# Minibinder design review: a PemK/MazF family toxin

The target is a type II toxin-antitoxin system PemK/MazF family toxin from Micrococcales.

Target sequence: MDGYPGDYDGDPPLEWAPTPREPTPSPGEIVWARVPYEEDHTQGKDRPVLLIGRDGPWLLALQLTSVDHDLDEAQEASVGRYWIDIGSGGWDHRGRRSEVRVNRVVRVDPAAVRRDGAVLDEQLFVAVAEAVRAVARGREYDDDPV

Starting binder, 64 residues: SKAEKAERRYRNYLAYLRAQGVELTPLEEEVLREIAERGKMSPEFLRESVLEKAGEEEARRAAQ

Structure prediction before any mutation:
Amino acid sequence: MDGYPGDYDGDPPLEWAPTPREPTPSPGEIVWARVPYEEDHTQGKDRPVLLIGRDGPWLLALQLTSVDHDLDEAQEASVGRYWIDIGSGGWDHRGRRSEVRVNRVVRVDPAAVRRDGAVLDEQLFVAVAEAVRAVARGREYDDDPV
Amino acid sequence: SKAEKAERRYRNYLAYLRAQGVELTPLEEEVLREIAERGKMSPEFLRESVLEKAGEEEARRAAQ
């Protein structure tokens, strides 16, 4: 990921405005993108990500995973990773439940995403947005809104 | 269940604070349970949140 400008700092925009049938990916969609490792931005992994907004030419996104972190809460918290459950949907071909990381906003090049047309339900997006705000402000959030 | 998740979360939070050398009063433990029941919180904010909410409750009781 040479040329990655870094993760987004501060209060991100949190908009639900999916346009899965339009050429430009938009907030509310779940797309596939290369997500840099937090500790080494020259390396990364392809992951589904939830688009939440824009910062200039970049899309802002939150990574998803199918790994259940509820059983390892203390360990994840000790390394600064906070998650919210969003259930399953069209973004996971195996039908697995997914979690969204709510305390790391990554930048994604709109030209480099791969789209399947998956859209996060608006009510779940609102829950994710509230979790992002809550973590940033040291407040509790509902980690299993589904 | 939500109740089982909340109890597990409370125990994890309590263990985290104790590992950092924090001892809680009975009121502070009740506040920590309420935090765990409302949802997940980043552990780095636990101590401050517990002390703040417990202090507010003590002030409220003293004003009655």

All structures and outcomes here are computed predictions, and none has been tested experimentally.

## Step 1: histidine in place of Lys40

With histidine in place of the binder's Lys40, the predicted call is worse. This loop lysine forms salt bridges with the target's Glu73 and Asp143, and lies against target Tyr141, pairing with it through a backbone hydrogen bond. The variant has no reliable placement. In this particular design, the loop may depend on a reach and charge that histidine lacks.

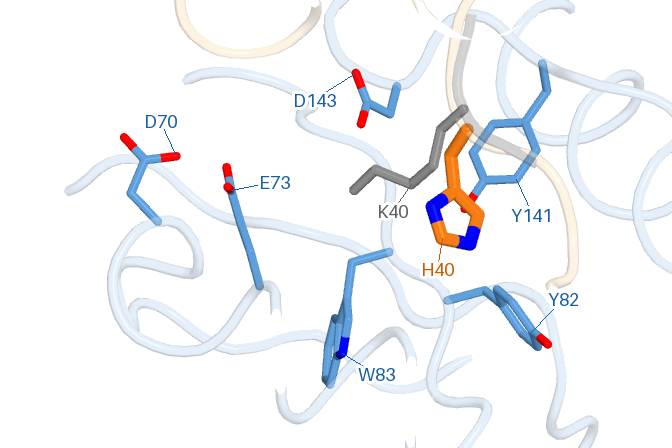
Histidine in place of Lys40 near target Glu73, Tyr141 and Asp143, with the old side chain gray, the new one orange and target residues blue. Each close-up shows one of several predicted models, with close polar atoms joined by dashes; the text follows the consensus of the predictions, so the two can differ.

## Step 2: proline in place of Ser42

Proline in place of Ser42 in the binder is predicted to be on par with the running best. Serine rests against the target's Tyr82 from the same loop, and proline's nonpolar ring also reaches target Val135. The added contact brings no clear gain, so the starting design stays.

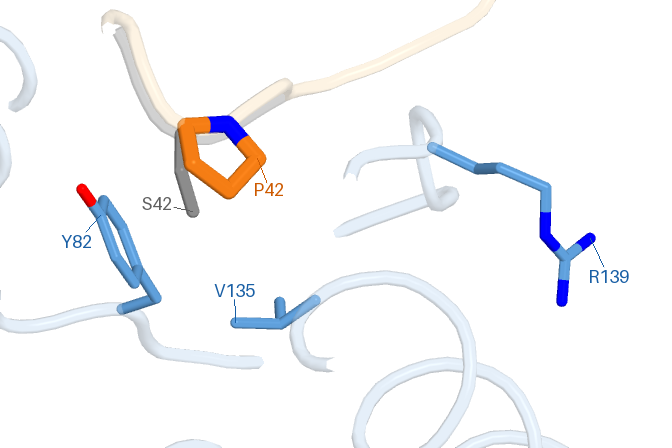
Proline in place of Ser42, with target Tyr82 and Val135.

## Step 3: tyrosine in place of Arg38, serine in place of Lys40

Tyrosine in place of the binder's Arg38 comes with serine in place of Lys40, and predicted binding worsens. Arg38, in helix 2, forms a salt bridge with the target's Glu140, while Lys40 serves target Glu73 and Asp143. The variant cannot be placed with confidence. Removing positive charge from an acidic interface is a plausible cause, though neither substitution can be singled out.

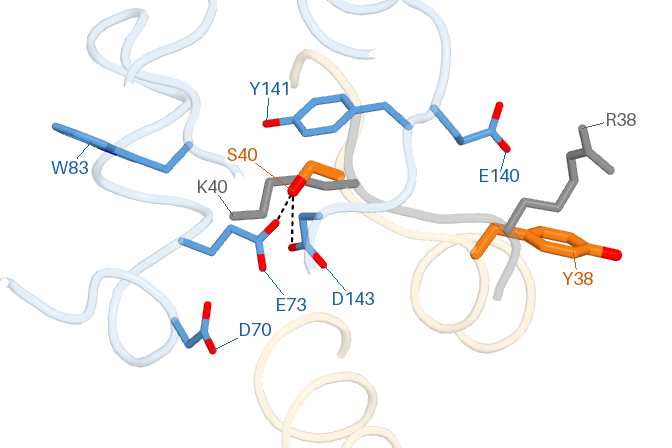
Tyrosine in place of Arg38 and serine in place of Lys40, with target Glu73, Glu140 and Asp143.

## Step 4: glutamate in place of Asn12, arginine in place of Lys40

For the binder in complex with the target, glutamate in place of Asn12 with arginine in place of Lys40 is predicted to reduce affinity. No dependable binding mode emerges. Asn12, in helix 1, only grazes the target's Glu73, which might repel a glutamate. Arginine preserves the charge of Lys40 but may fit differently, and either could be responsible.

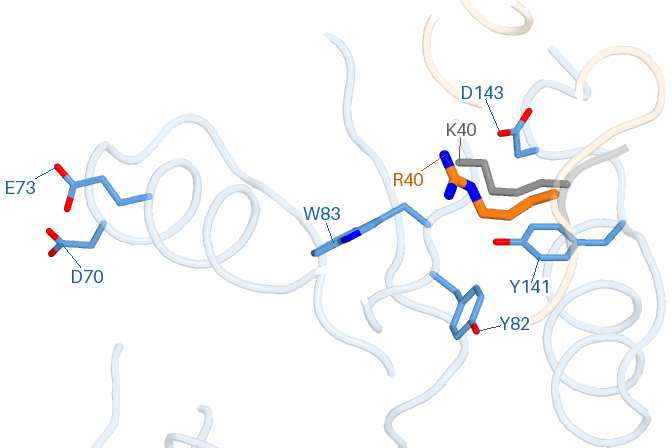
Arginine in place of Lys40, with target Glu73, Tyr141 and Asp143.

## Step 5: arginine in place of Lys53

There is reason to expect that arginine in place of the binder's Lys53 makes binding stronger. From helix 3, lysine hardly reaches the target's Glu140, whereas arginine forms a salt bridge, probably helped by its longer side chain and broad guanidinium group. Binder Ile35 also settles against Glu140, while Lys40 loses its salt bridge to target Glu73. This becomes the running best.

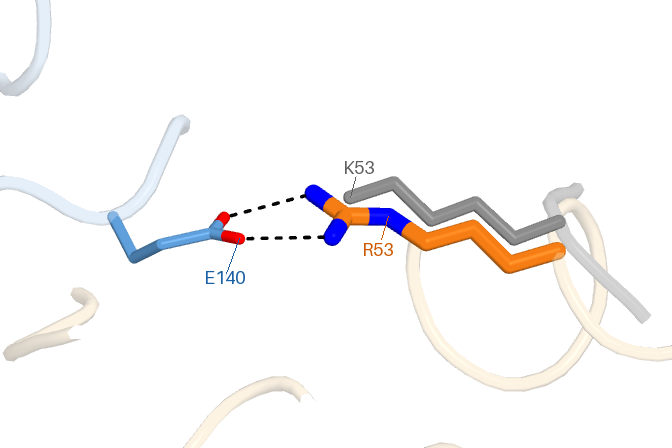
Arginine in place of Lys53, with target Glu140.

## Step 6: glutamate in place of Ile35

Glutamate in place of the binder's Ile35 seems, in the prediction, to diminish affinity greatly. This helix 2 isoleucine lies against the target's Glu140, and the variant has no trustworthy placement. A carboxylate here would likely repel Glu140 and could compete for the binder's arginines.

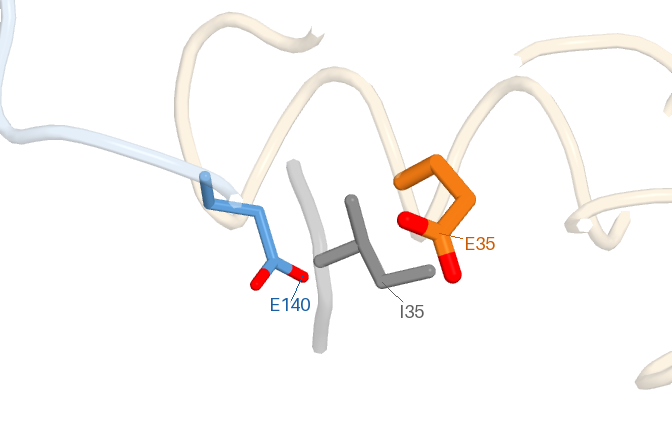
Glutamate in place of Ile35, with target Glu140.

## Step 7: tyrosine in place of Phe45

With tyrosine in place of the binder's Phe45, the predicted call is no difference. Either ring, projecting from helix 3, sits against the target's Gly138, where the absence of a side chain allows a close approach. The hydroxyl finds no new partner, and phenylalanine stays.

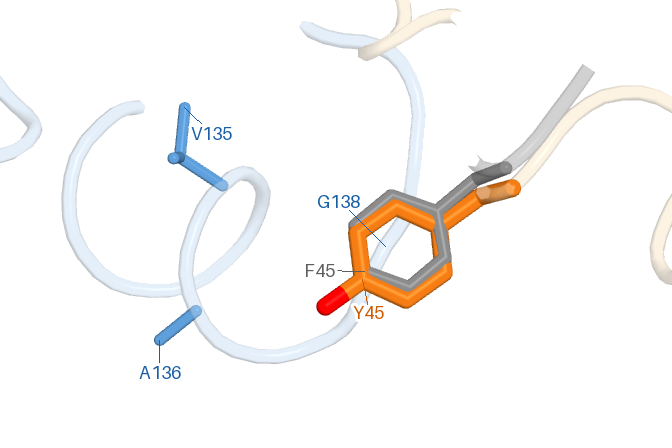
Tyrosine in place of Phe45, with target Val135 and Gly138.

## Step 8: methionine in place of Tyr13

Methionine in place of Tyr13 in the binder likely leaves predicted binding level with the running best. Neither residue makes lasting target contact from helix 1, although the binder shifts. Its Arg9 gains a salt bridge to target Asp142, and its Lys5 loses one to Asp143 while settling against Asp144. Binder Lys40 leaves target Glu73. These exchanges may cancel, and tyrosine stays.

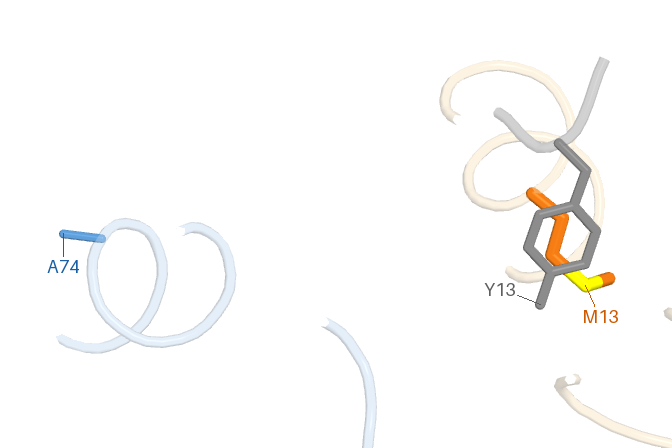
Methionine in place of Tyr13, with target Ala74.

## Step 9: glutamine in place of Arg38

When glutamine stands in place of the binder's Arg38, modelled binding worsens. Glutamine still touches the target's Glu140 but cannot form the salt bridge, and binder Ile35 loses its contact there too. This lone substitution suggests that Glu140 needs a positive partner at this position, beyond simple packing.

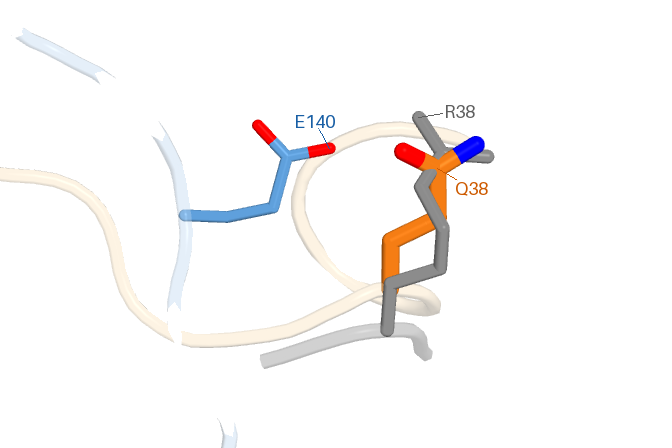
Glutamine in place of Arg38, with target Glu140.

## Step 10: proline in place of Lys2

Proline in place of the binder's Lys2 is predicted to be an affinity-reducing change. Lysine, at the start of helix 1, just brushes the target's Asp144, and proline makes no steady contact. So faint a contact explains little, though a weaker long-range attraction to the target's acidic tail may contribute.

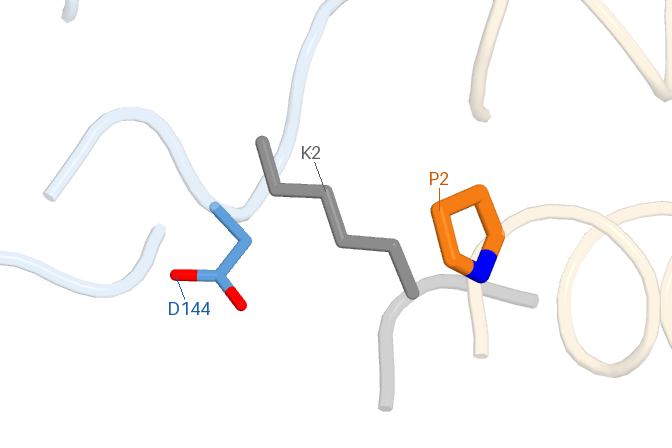
Proline in place of Lys2, with target Asp144.

## Step 11: tyrosine in place of Arg53

Tyrosine in place of the binder's Arg53 is expected to make binding much weaker. Tyrosine cannot reproduce the salt bridge to the target's Glu140, and the complex becomes uncertain. The original lysine is tolerated with little direct contact, so lost charge or awkward bulk probably matters beyond the bridge itself.

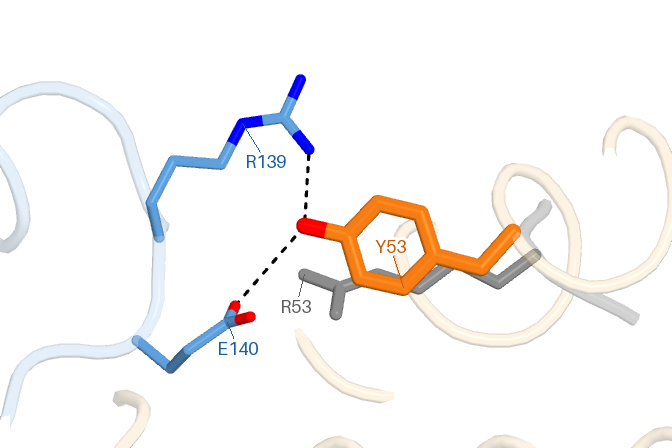
Tyrosine in place of Arg53, with target Arg139 and Glu140.

## Step 12: proline in place of Ser42

Proline in place of Ser42, now in the binder carrying Arg53, seems to enhance predicted affinity. Serine's hydrogen bond to the target's Tyr82 is given up, but proline rests against both Tyr82 and target Val135 and may stiffen the loop. The same substitution is neutral in step 2, and the contacts do not explain the difference. Pro42 joins Arg53 in the running best.

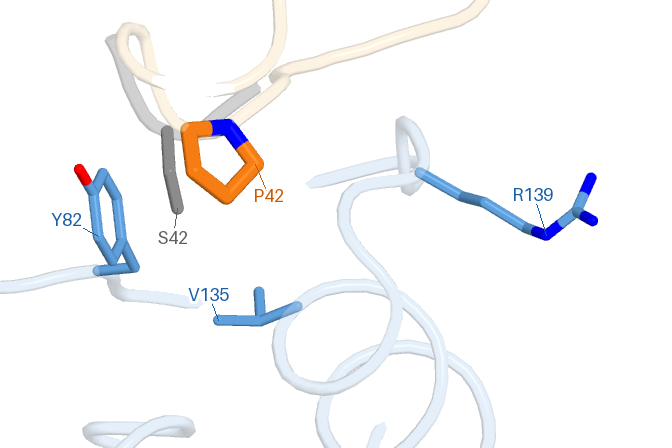
Proline in place of Ser42, with target Tyr82, Val135 and Arg139.

## Step 13: tyrosine in place of Pro42

With tyrosine in place of the binder's Pro42, the predicted call is worse. Tyrosine keeps the contacts with the target's Tyr82 and Val135 and adds a hydrogen bond to target Asn103, but binder Pro43 comes away from Tyr82. The site may prefer a compact residue, with the extra bond failing to repay the bulk.

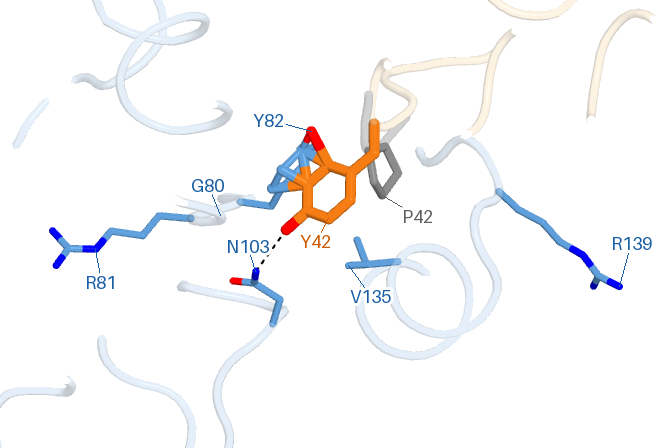
Tyrosine in place of Pro42, with target Tyr82, Asn103 and Val135.

## Step 14: asparagine in place of Tyr13, histidine in place of Lys40

Asparagine in place of Tyr13 with histidine in place of Lys40 is predicted to give a better binder than the running best. Position 13 still has no steady target contact. His40 gives up the Glu73 contact and the Asp143 salt bridge on the target, but stays against Tyr141 and Asp143 and keeps the backbone pairing with Tyr141. It adds a hydrogen bond to the backbone of target Arg81.

The binder shifts, bringing its Lys5, Pro42 and Glu44 against target Asp144, Tyr141 and Tyr82, respectively, while its Pro43 leaves Tyr82. Histidine alone fares worse in step 1, so its value probably depends on context, whether Asn13, Pro42 or Arg53. Both substitutions are carried forward, with neither credited separately.

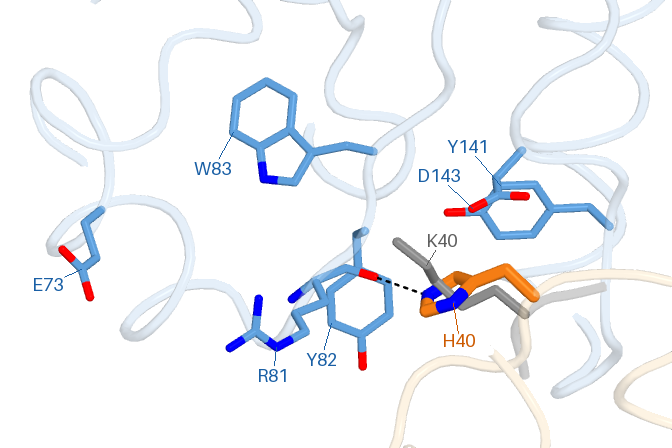
Histidine in place of Lys40, with target Arg81, Tyr141 and Asp143.

## Step 15: aspartate in place of Gly39

Putting aspartate in place of the binder's Gly39 makes predicted binding far worse. This loop glycine skims the target's Glu140 and Tyr141, and the variant yields no convincing placement. Aspartate may bring negative charge too near the acidic stretch, crowd it, or strain a turn that needs glycine's flexibility.

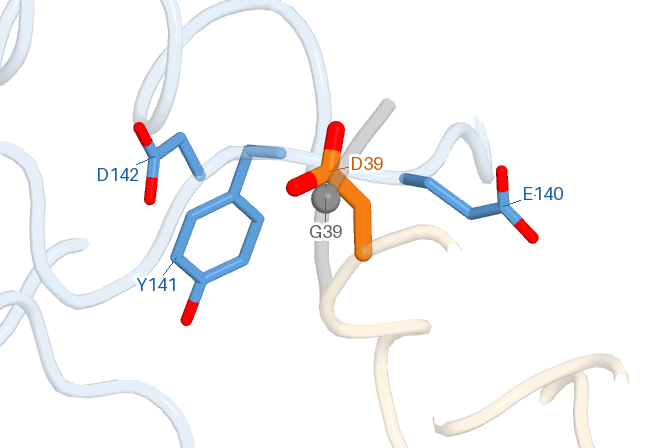
Aspartate in place of Gly39, with target Glu140, Tyr141 and Asp142.

## Step 16: asparagine in place of Phe45

Asparagine in place of the binder's Phe45 is predicted to reduce affinity sharply. Phenylalanine now spans the target's Tyr82, Val135 and Gly138, whereas asparagine reaches only Gly138. Binder Pro42 also loses target Tyr141. Together with the tolerated tyrosine in step 7, this suggests that the patch needs a large ring to cover it.

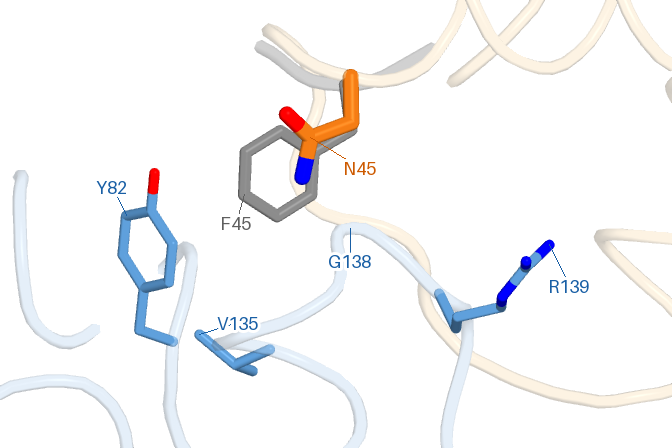
Asparagine in place of Phe45, with target Tyr82, Val135 and Gly138.

## Step 17: proline in place of Arg9

There is reason to expect far weaker binding with proline in place of the binder's Arg9. The salt bridge to the target's Asp143 disappears, and binder Lys5 loses its hold on target Asp144. A new hydrogen bond from binder Ser49 to the backbone of target Gly138 does not compensate. Proline removes a charge and probably distorts helix 1 as well.

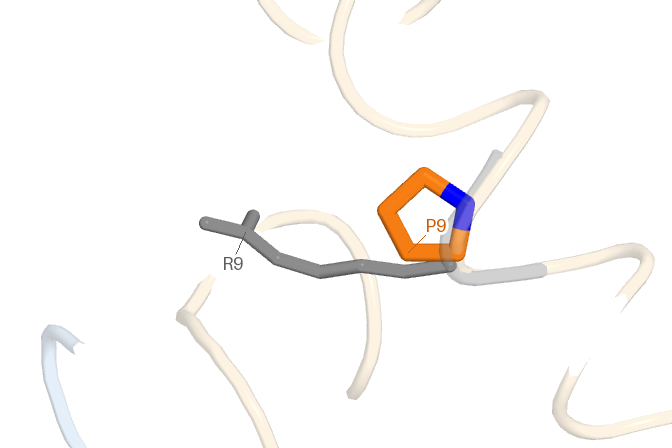
Proline in place of Arg9, with the old binder laid onto the new pose and no target residue close enough to draw.

## Step 18: leucine in place of His40, histidine in place of Arg53

Leucine in place of the binder's His40 with histidine in place of Arg53 seems to diminish modelled affinity severely. Leucine touches the target's Arg81, Tyr141 and Asp143 and retains the backbone pairing, but loses the hydrogen bond to Arg81. His53 no longer engages target Glu140.

As the binder shifts, its Pro42 and Phe45 leave target Tyr82, and Pro42 trades target Tyr141 for Val135. Binder Tyr16 meets target Gly80, while binder Arg8 comes close to the like-charged target Arg81. Either substitution could drive the decline, and neither is kept.

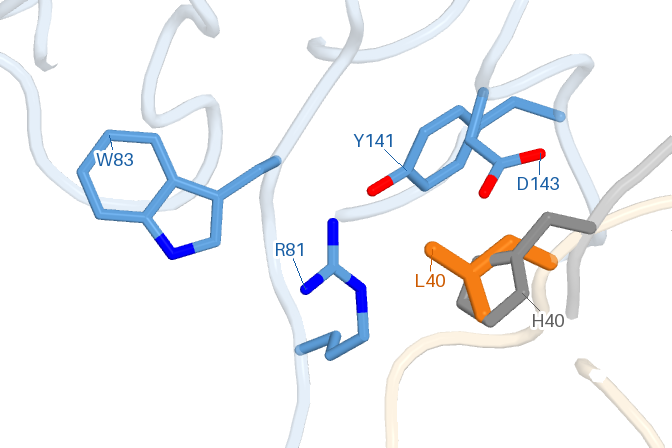
Leucine in place of His40, with target Arg81, Tyr141 and Asp143.

## The resulting design

The overall best comes from step 14 and carries Asn13, His40, Pro42 and Arg53. It is predicted to bind far better than the starting design, with a confidently modelled interface.

Final binder: SKAEKAERRYRNNLAYLRAQGVELTPLEEEVLREIAERGHMPPEFLRESVLERAGEEEARRAAQ

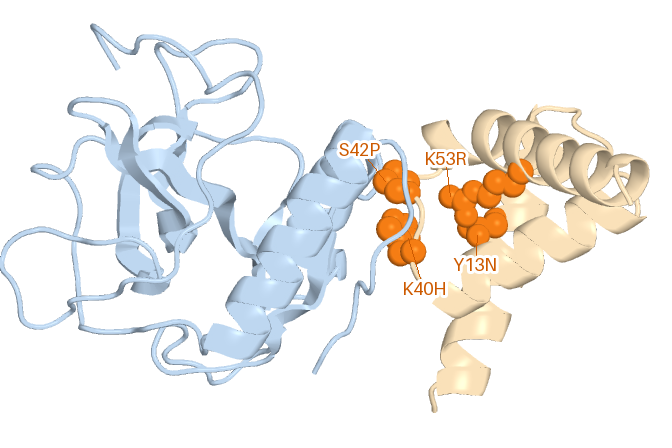
The whole final complex, with the target pale blue, the binder pale orange and side chains that differ from the start as orange spheres.

## What the target wants from a binder

The predictions favor positive charge along the target's acidic tail. Target Glu140 is best served by binder Arg38 and Arg53, with nonpolar Ile35 and Met41 alongside. From helix 1, binder Arg9 and Lys5 pair with target Asp143 and Asp144.

At the target's Tyr82, Val135 and Gly138, the predictions favor an aromatic ring at binder position 45, with compact Pro42 beside it and Glu44 hydrogen-bonding to Tyr82. Binder position 40 pairs with the backbone of target Tyr141. Its preferred side chain depends on context: lysine in the starting design, and histidine in the company of Asn13, Pro42 and Arg53.

In the binder, the predictions argue against acidic residues at 35 or 39, uncharged replacements for Arg38 or Arg53, proline at 2 or 9, bulky tyrosine at 42 and a small polar residue at 45.